The target was an ATP-binding cassette domain-containing protein from Muribaculaceae, possibly a single domain of it.

Target sequence: MEIAFICERTARIDGSILENVVVNCNNYDESRLIKCVEIASIRREIESLPKSYDTILSHSNMCLSKGQIQRILIARAIYKDADIYLFDEIINCLGEQMGNDIIEKIDLFLKEKTRIYTTHRHQILKNSDYIYYLQDGYVSDLGTYEELHKRSRL

Starting minibinder: RKPFPRKLVFPDESEMLLSVKLPKKSPAAKRFLNAKPSAAEAVAAIMHNLRNNDGDVDLSDEDREVFRAFLSQ

Computed backbone of the complex, before any changes:
Amino acid sequence: MEIAFICERTARIDGSILENVVVNCNNYDESRLIKCVEIASIRREIESLPKSYDTILSHSNMCLSKGQIQRILIARAIYKDADIYLFDEIINCLGEQMGNDIIEKIDLFLKEKTRIYTTHRHQILKNSDYIYYLQDGYVSDLGTYEELHKRSRL
Amino acid sequence: RKPFPRKLVFPDESEMLLSVKLPKKSPAAKRFLNAKPSAAEAVAAIMHNLRNNDGDVDLSDEDREVFRAFLSQ
């Protein structure tokens, strides 16, 4: 069972943008790479850099913002061919419209995969099969978005 | 030896919402709400631990078994 994970604090790999997304630069699916950076809405920004995908992600972030780095890391997570994708508050540092658009594209691309989000975003919650409301590590309520909304959990 | 570190600690008064999206071809029976709360709590604990390690931790076989149990209800 393969599991992919990303959070707002996910560490990047020392190396190029390409190395961060595909991990194995000697054997990667180029069409999948392009699809994933499109889904993460980061393709144009990468390709406008002088070194494009060969741009080095150093410990300084002089050429890329926190939100741009997060979107590169989103592309890394969805590039993995996993059975389960764990998305821990992955769009918090993004604008509302951009974040919602990215989630819609992720959900379409991974429609045959299990996705587990931690989130407070209503657009993500509305389209859930299940929602678990936890307090202090324990489930205190569960249901669909509509049910939890009626009970004032959302 | 020691397969999993000690009990995970959540901050007091912490709130978390887990949104689960199943495969589109998943059987309709899996879309009914009958998941065990303890399995969801174990998943949340694993995700919290991953966050606190910046995702730079390999999941154990025991952790993977939690996800298998969570999805097989």

All structures and binding effects described here were computed, and none was measured.

S14->N + K30->M + N34->R gave a predicted gain over the starting design. In the binder's first helix, M30 traded a backbone hydrogen bond to target Y130 for packing against it. R34 hydrogen-bonded to and lay against the same tyrosine, which N34 had only grazed, and formed a salt bridge with target E147. Loop residue N14 kept the backbone pairing with target D136, though other bonds to it were lost. Better coverage of Y130 may have helped, but the edits were not tested separately. This mutant became the baseline.

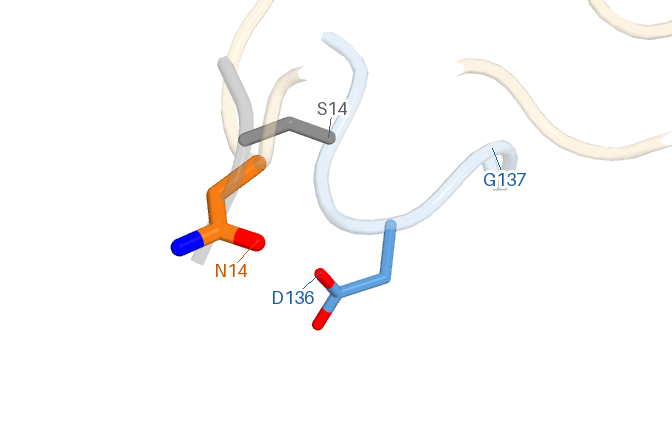
S14->N beside target D136 and G137, with the old side chain in gray, the new one in orange and target residues in blue. The close-ups each come from a single predicted structure, whose polar contacts are dashed; only those that persist from model to model count as bonds in the text.

For L22->V + L33->N + A40->F, the predicted effect was strongly negative. Leucine 33, in the first helix, had rested against target Y130 and made a backbone hydrogen bond to Y132; the small, polar asparagine hardly reached Y130 and lost the bond. V22 and F40 retained their predecessors' contacts with target D129 and Y132, respectively. Binder M30 also left Y130, so uncovering that ring was a plausible cost.

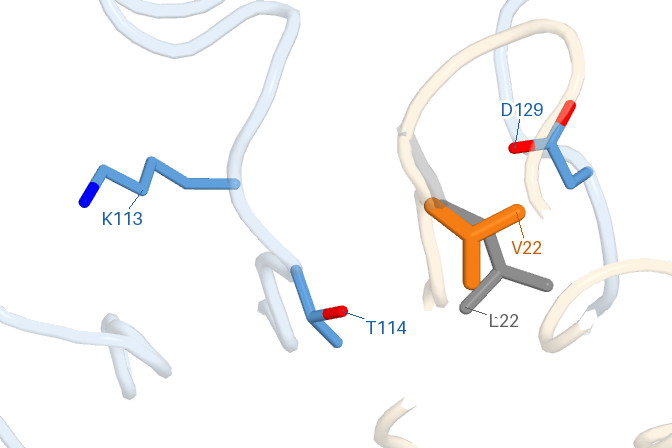
L22->V with target K113, T114 and D129.

L22->R + L50->A + D54->W was expected to be a weaker binder than the baseline. R22, in the loop after the binder's strand, kept the backbone bond to target D129 but formed no salt bridge with it. A50 in the second helix still touched target F5, with less hydrocarbon to offer, and the bulky W54 found no lasting partner. Binder P23 lost contact with target T114, as it had alongside V22.

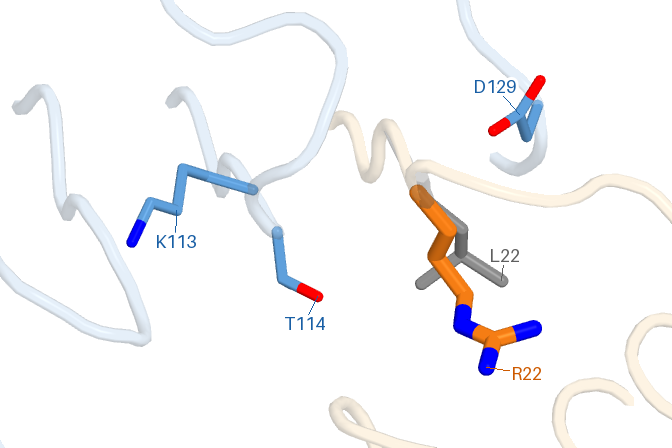
L22->R with target K113, T114 and D129.

A large predicted loss followed L33->W + E41->W + G55->A. In the second helix, E41 had lain along target Y138 and V139 and hydrogen-bonded to the V139 backbone. W41 gave up V139 and shifted toward L134 and G137, bonding to the latter's backbone. W33 kept the leucine's contacts and also leaned on target Y132, while A55 made no steady contact. The contacts did not readily explain so large a loss, though the tryptophans may have been hard to accommodate.

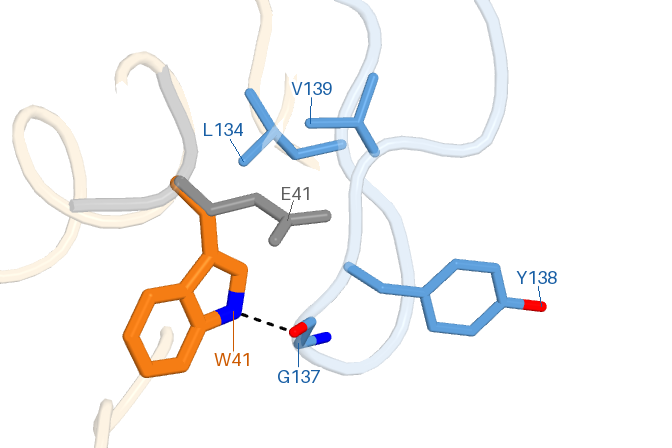
E41->W with target L134, G137, Y138 and V139.

M16->L + L22->T + N52->W had a negative predicted effect. Strand residue L16 preserved the methionine's contacts with target T118 and L134, and T22 still bonded to target D129, now also resting against it. W52 replaced a hydrogen bond to target R9 with packing. Losing that bond may have mattered, as may the contacts lost between binder P23, M30 and P37 and target T114, Y130 and L142, respectively.

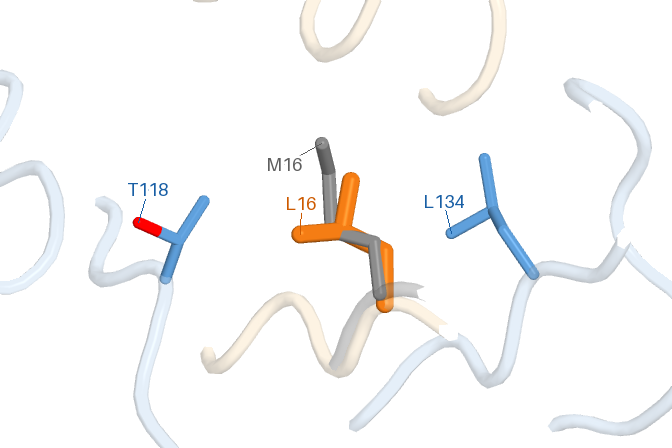
M16->L with target T118 and L134.

L18->Y + P23->E + R64->K came out as a predicted loss. Y18 maintained the strand's backbone pairing with target Y132, but its side chain moved from I116 and Y132 to T118 and L134, perhaps because the ring was too large for the leucine's place. E23 covered less of the target's E112–T114 loop than proline had, and K64 exchanged target M1 for I3. Binder K21 also lost its salt bridge to target D107.

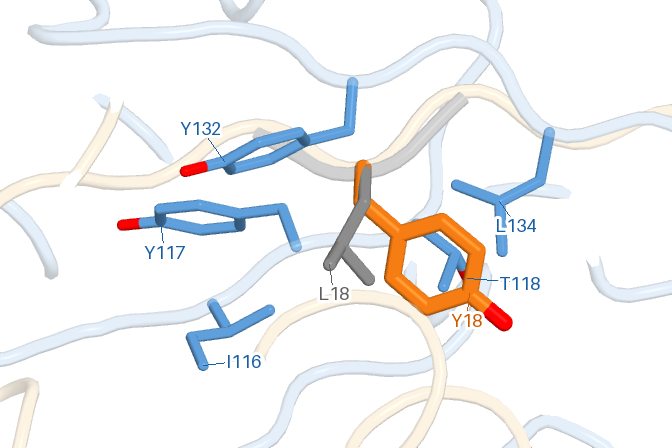
L18->Y with target I116, T118, Y132 and L134.

With E15->D + R34->L + F67->M, the design was expected to be a much weaker binder. F67, in the third helix, had covered a hydrophobic patch formed by target M1, I3, I84 and L86, of which methionine reached only I3 and I84. L34 made a backbone bond to target Y132 but lost the arginine's interactions with Y130 and E147. D15 held target Y133 as before. Thinner coverage of both the patch and Y130 could have accounted for the drop.

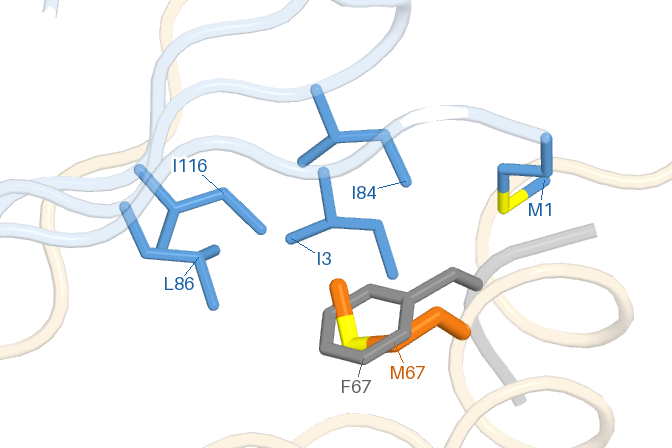
F67->M with target M1, I3, I84 and L86.

E13->D + L59->M + R68->E left predicted binding about unchanged, and the baseline stayed. Loop residue 13 went from brushing target D136 to having no steady partner, and M59 took over the leucine's contact with target I3. In the third helix, E68 still touched target M1 despite the charge reversal, suggesting that charge mattered little there.

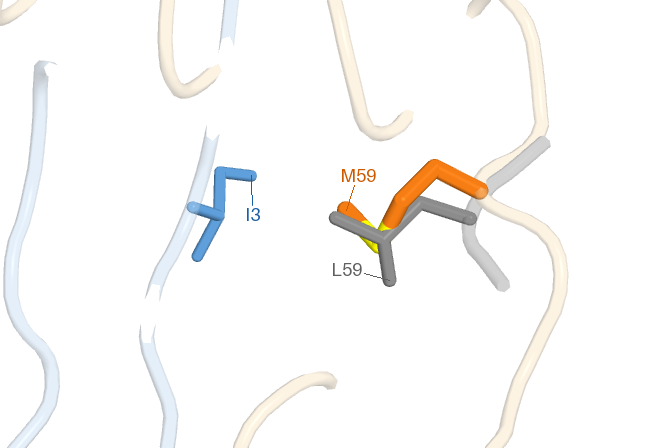
L59->M with target I3.

The predicted effect of S19->T + P23->G + F67->W was strongly negative. T19 kept the strand's backbone pairing with target Y117, but lost the serine's hydrogen bond to S128 and packed against I131 instead of Y117. G23 made a backbone bond to target T114 but lacked the ring that had fitted against that loop, and probably added flexibility. W67 reached target I116 while giving up I3. Any of these could have contributed.

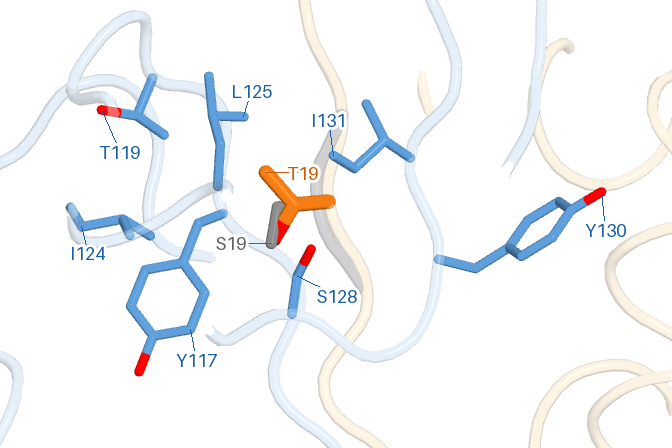
S19->T with target Y117, S128 and I131.

L50->I + R51->D + V57->T produced a large predicted loss. In the second helix, R51 had touched target C7 and R9 and formed a salt bridge with D88. Aspartate kept only the C7 contact and put a negative charge near D88, making repulsion a likely cause. I50 still met target F5, while T57 lost the valine's faint contacts with target I3 and F5.

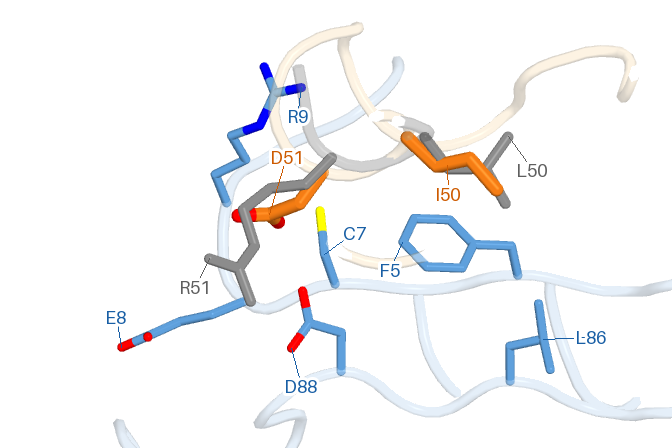
R51->D + L50->I with target F5, C7, R9 and D88.

R51->F + F67->L + L71->S was expected to be a stronger binder. F51 lay against target C7 and R9 without the D88 salt bridge. L67 spanned the whole M1, I3, I84 and L86 patch, as neither methionine nor tryptophan had, while S71 largely withdrew from target M1, D83 and I84. Elsewhere, binder L22 and F70 engaged target T114, and binder D54 formed a salt bridge with target R9. Smaller side chains may have let the third helix settle better. All three edits were carried into the new baseline.

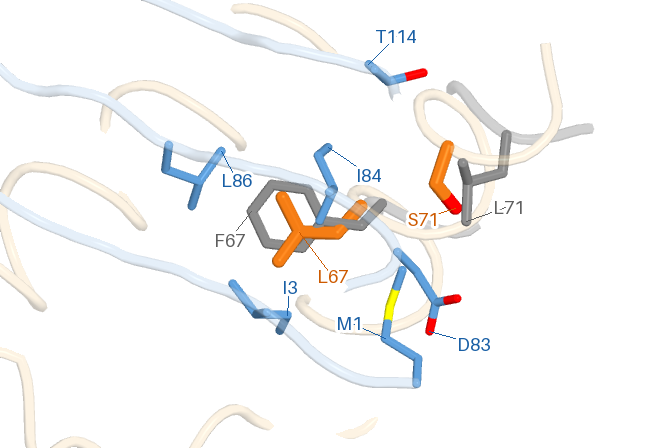
F67->L + L71->S with target M1, I3, D83, I84, L86 and T114.

M16->I + L17->F + F70->L led to a predicted loss. Both strand edits widened their reach, I16 to target E89 and H120, and F17 to target I131 and R153. In the third helix, however, L70 lost the phenylalanine's contact with target I116, and binder K25 and M30 lost theirs with target D129 and Y130, respectively. The added strand contacts apparently did not compensate, or reflected crowding.

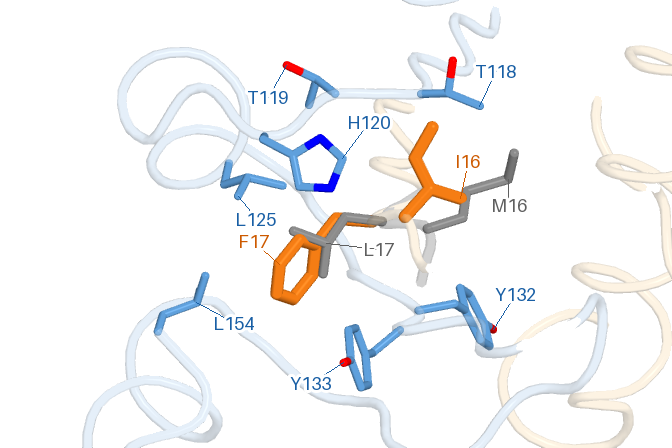
L17->F + M16->I with target T118, H120, L125, Y133 and L154.

K7->P + N14->P + V20->I made no clear predicted difference and was not kept. P7 lost the lysine's contact with target Y138, while P14 preserved the backbone bond to target D136. On the strand, I20 retained the valine's interactions and also touched target Y130, suggesting room for a slightly larger branched side chain.

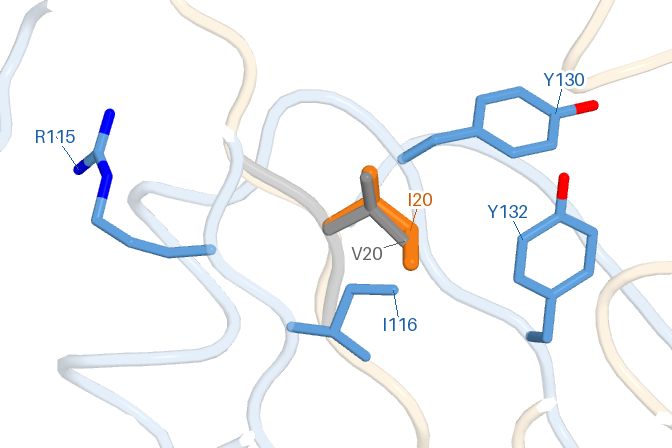
V20->I with target I116, Y130 and Y132.

L8->E + K25->E + L33->K was expected to be a far weaker binder. Reversing the charge at loop position 25 removed a salt bridge with target D129 and placed the glutamate near target E112, where repulsion was likely. K33 lost the leucine's hold on target Y130 and Y132, and binder M30 came away from Y130 too. E8 gave up only a marginal contact with target G137.

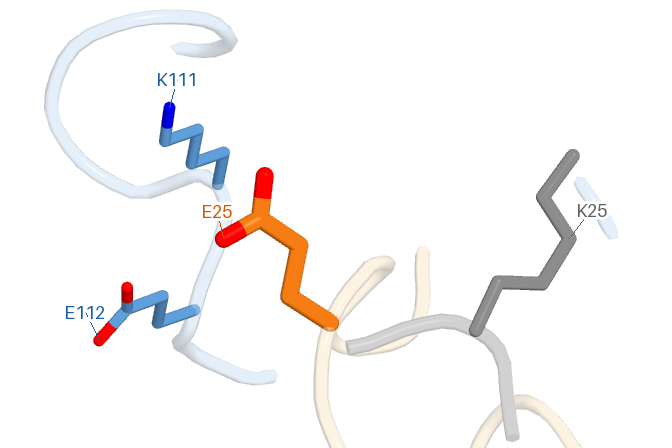
K25->E with target K111 and E112, the old binder overlaid on the new pose.

For L8->D + K36->R + R64->H, the predicted effect was roughly neutral, so the baseline remained. D8 lost a glancing contact with target G137, R36 skimmed target Y132 as the lysine had, and H64 settled against target M1. These positions seemed peripheral to the interface.

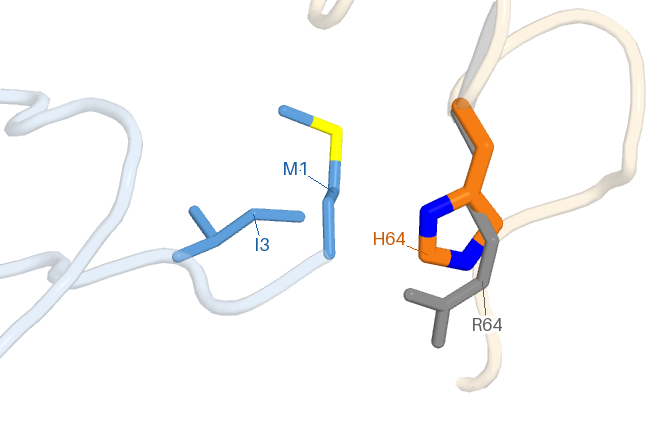
R64->H with target M1 and I3.

D54->N + R64->Q + F70->Q brought a large predicted loss. The uncharged N54 could not sustain the salt bridge with target R9. Polar Q70 lost both the packing against target I116 and the backbone bond to T114, and only skimmed Y132. Q64 touched target M1 much as histidine had in the previous mutant, which made the other two edits the likelier causes.

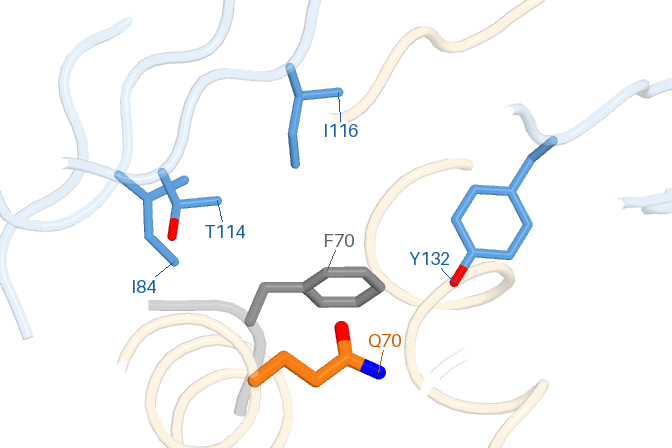
F70->Q with target T114, I116 and Y132.

R34->K + F51->R + S71->A showed little predicted change and was not adopted. K34 still lay against target Y130, and A71 touched target D83. R51 restored the salt bridge to target D88, while binder D54 lost its own to target R9, possibly an even trade. This suggested that F51 was not essential to the earlier predicted gain.

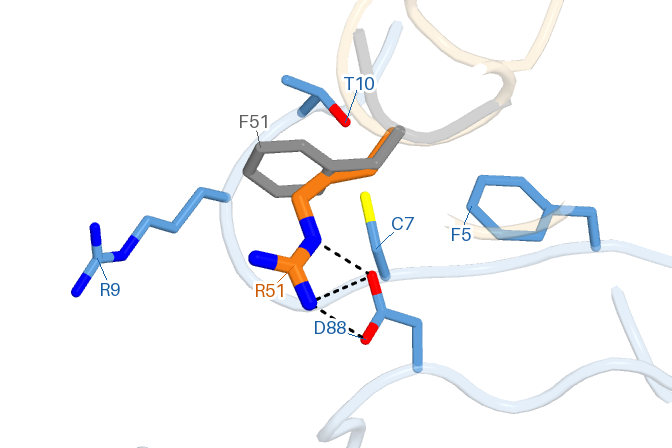
F51->R with target C7, R9 and D88.

The best design carried S14->N + K30->M + N34->R + R51->F + F67->L + L71->S and was expected to be a much stronger binder than the start, with a confidently modelled interface.

Final sequence: RKPFPRKLVFPDENEMLLSVKLPKKSPAAMRFLRAKPSAAEAVAAIMHNLFNNDGDVDLSDEDREVLRAFSSQ

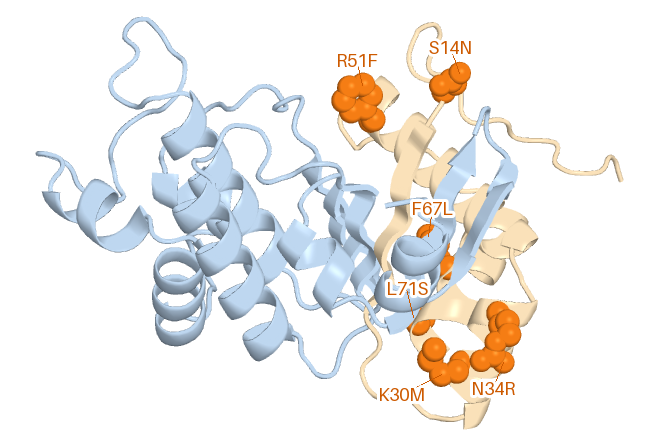
The final complex, with the target in pale blue, the binder in pale orange and side chains that differ from the start as orange spheres.

For this target, the predictions favored a binder strand at positions 15–21 that paired through its backbone with target R115–T119 and D129–L134. It carried moderately sized hydrophobic residues at 16, 17, 18 and 20, serine at 19 to bond with target S128, and lysine at 21 opposite target D107. In the following loop they favored L22 and P23 against the target's E112–T114 loop, and K25 beside target D129.

Among the binder's helices, the predictions favored M30, L33 and a long basic residue at 34 around target Y130, and E41 beside target V139. They also favored L50 against target F5, phenylalanine or arginine at 51, and D54 near target R9. Leucine at 67 suited the target's M1, I3, I84 and L86 patch, accompanied by F70 against target I116 and a small residue at 71. Binder positions 8, 13, 36, 64 and 68 appeared tolerant.

The changes to avoid, judging from predictions that always combined several edits, were acidic residues at binder 25 or 51, replacement of L22, P23, L33 or F70, and aromatic rings at 17 or 18. Adding tryptophan never came with a predicted gain.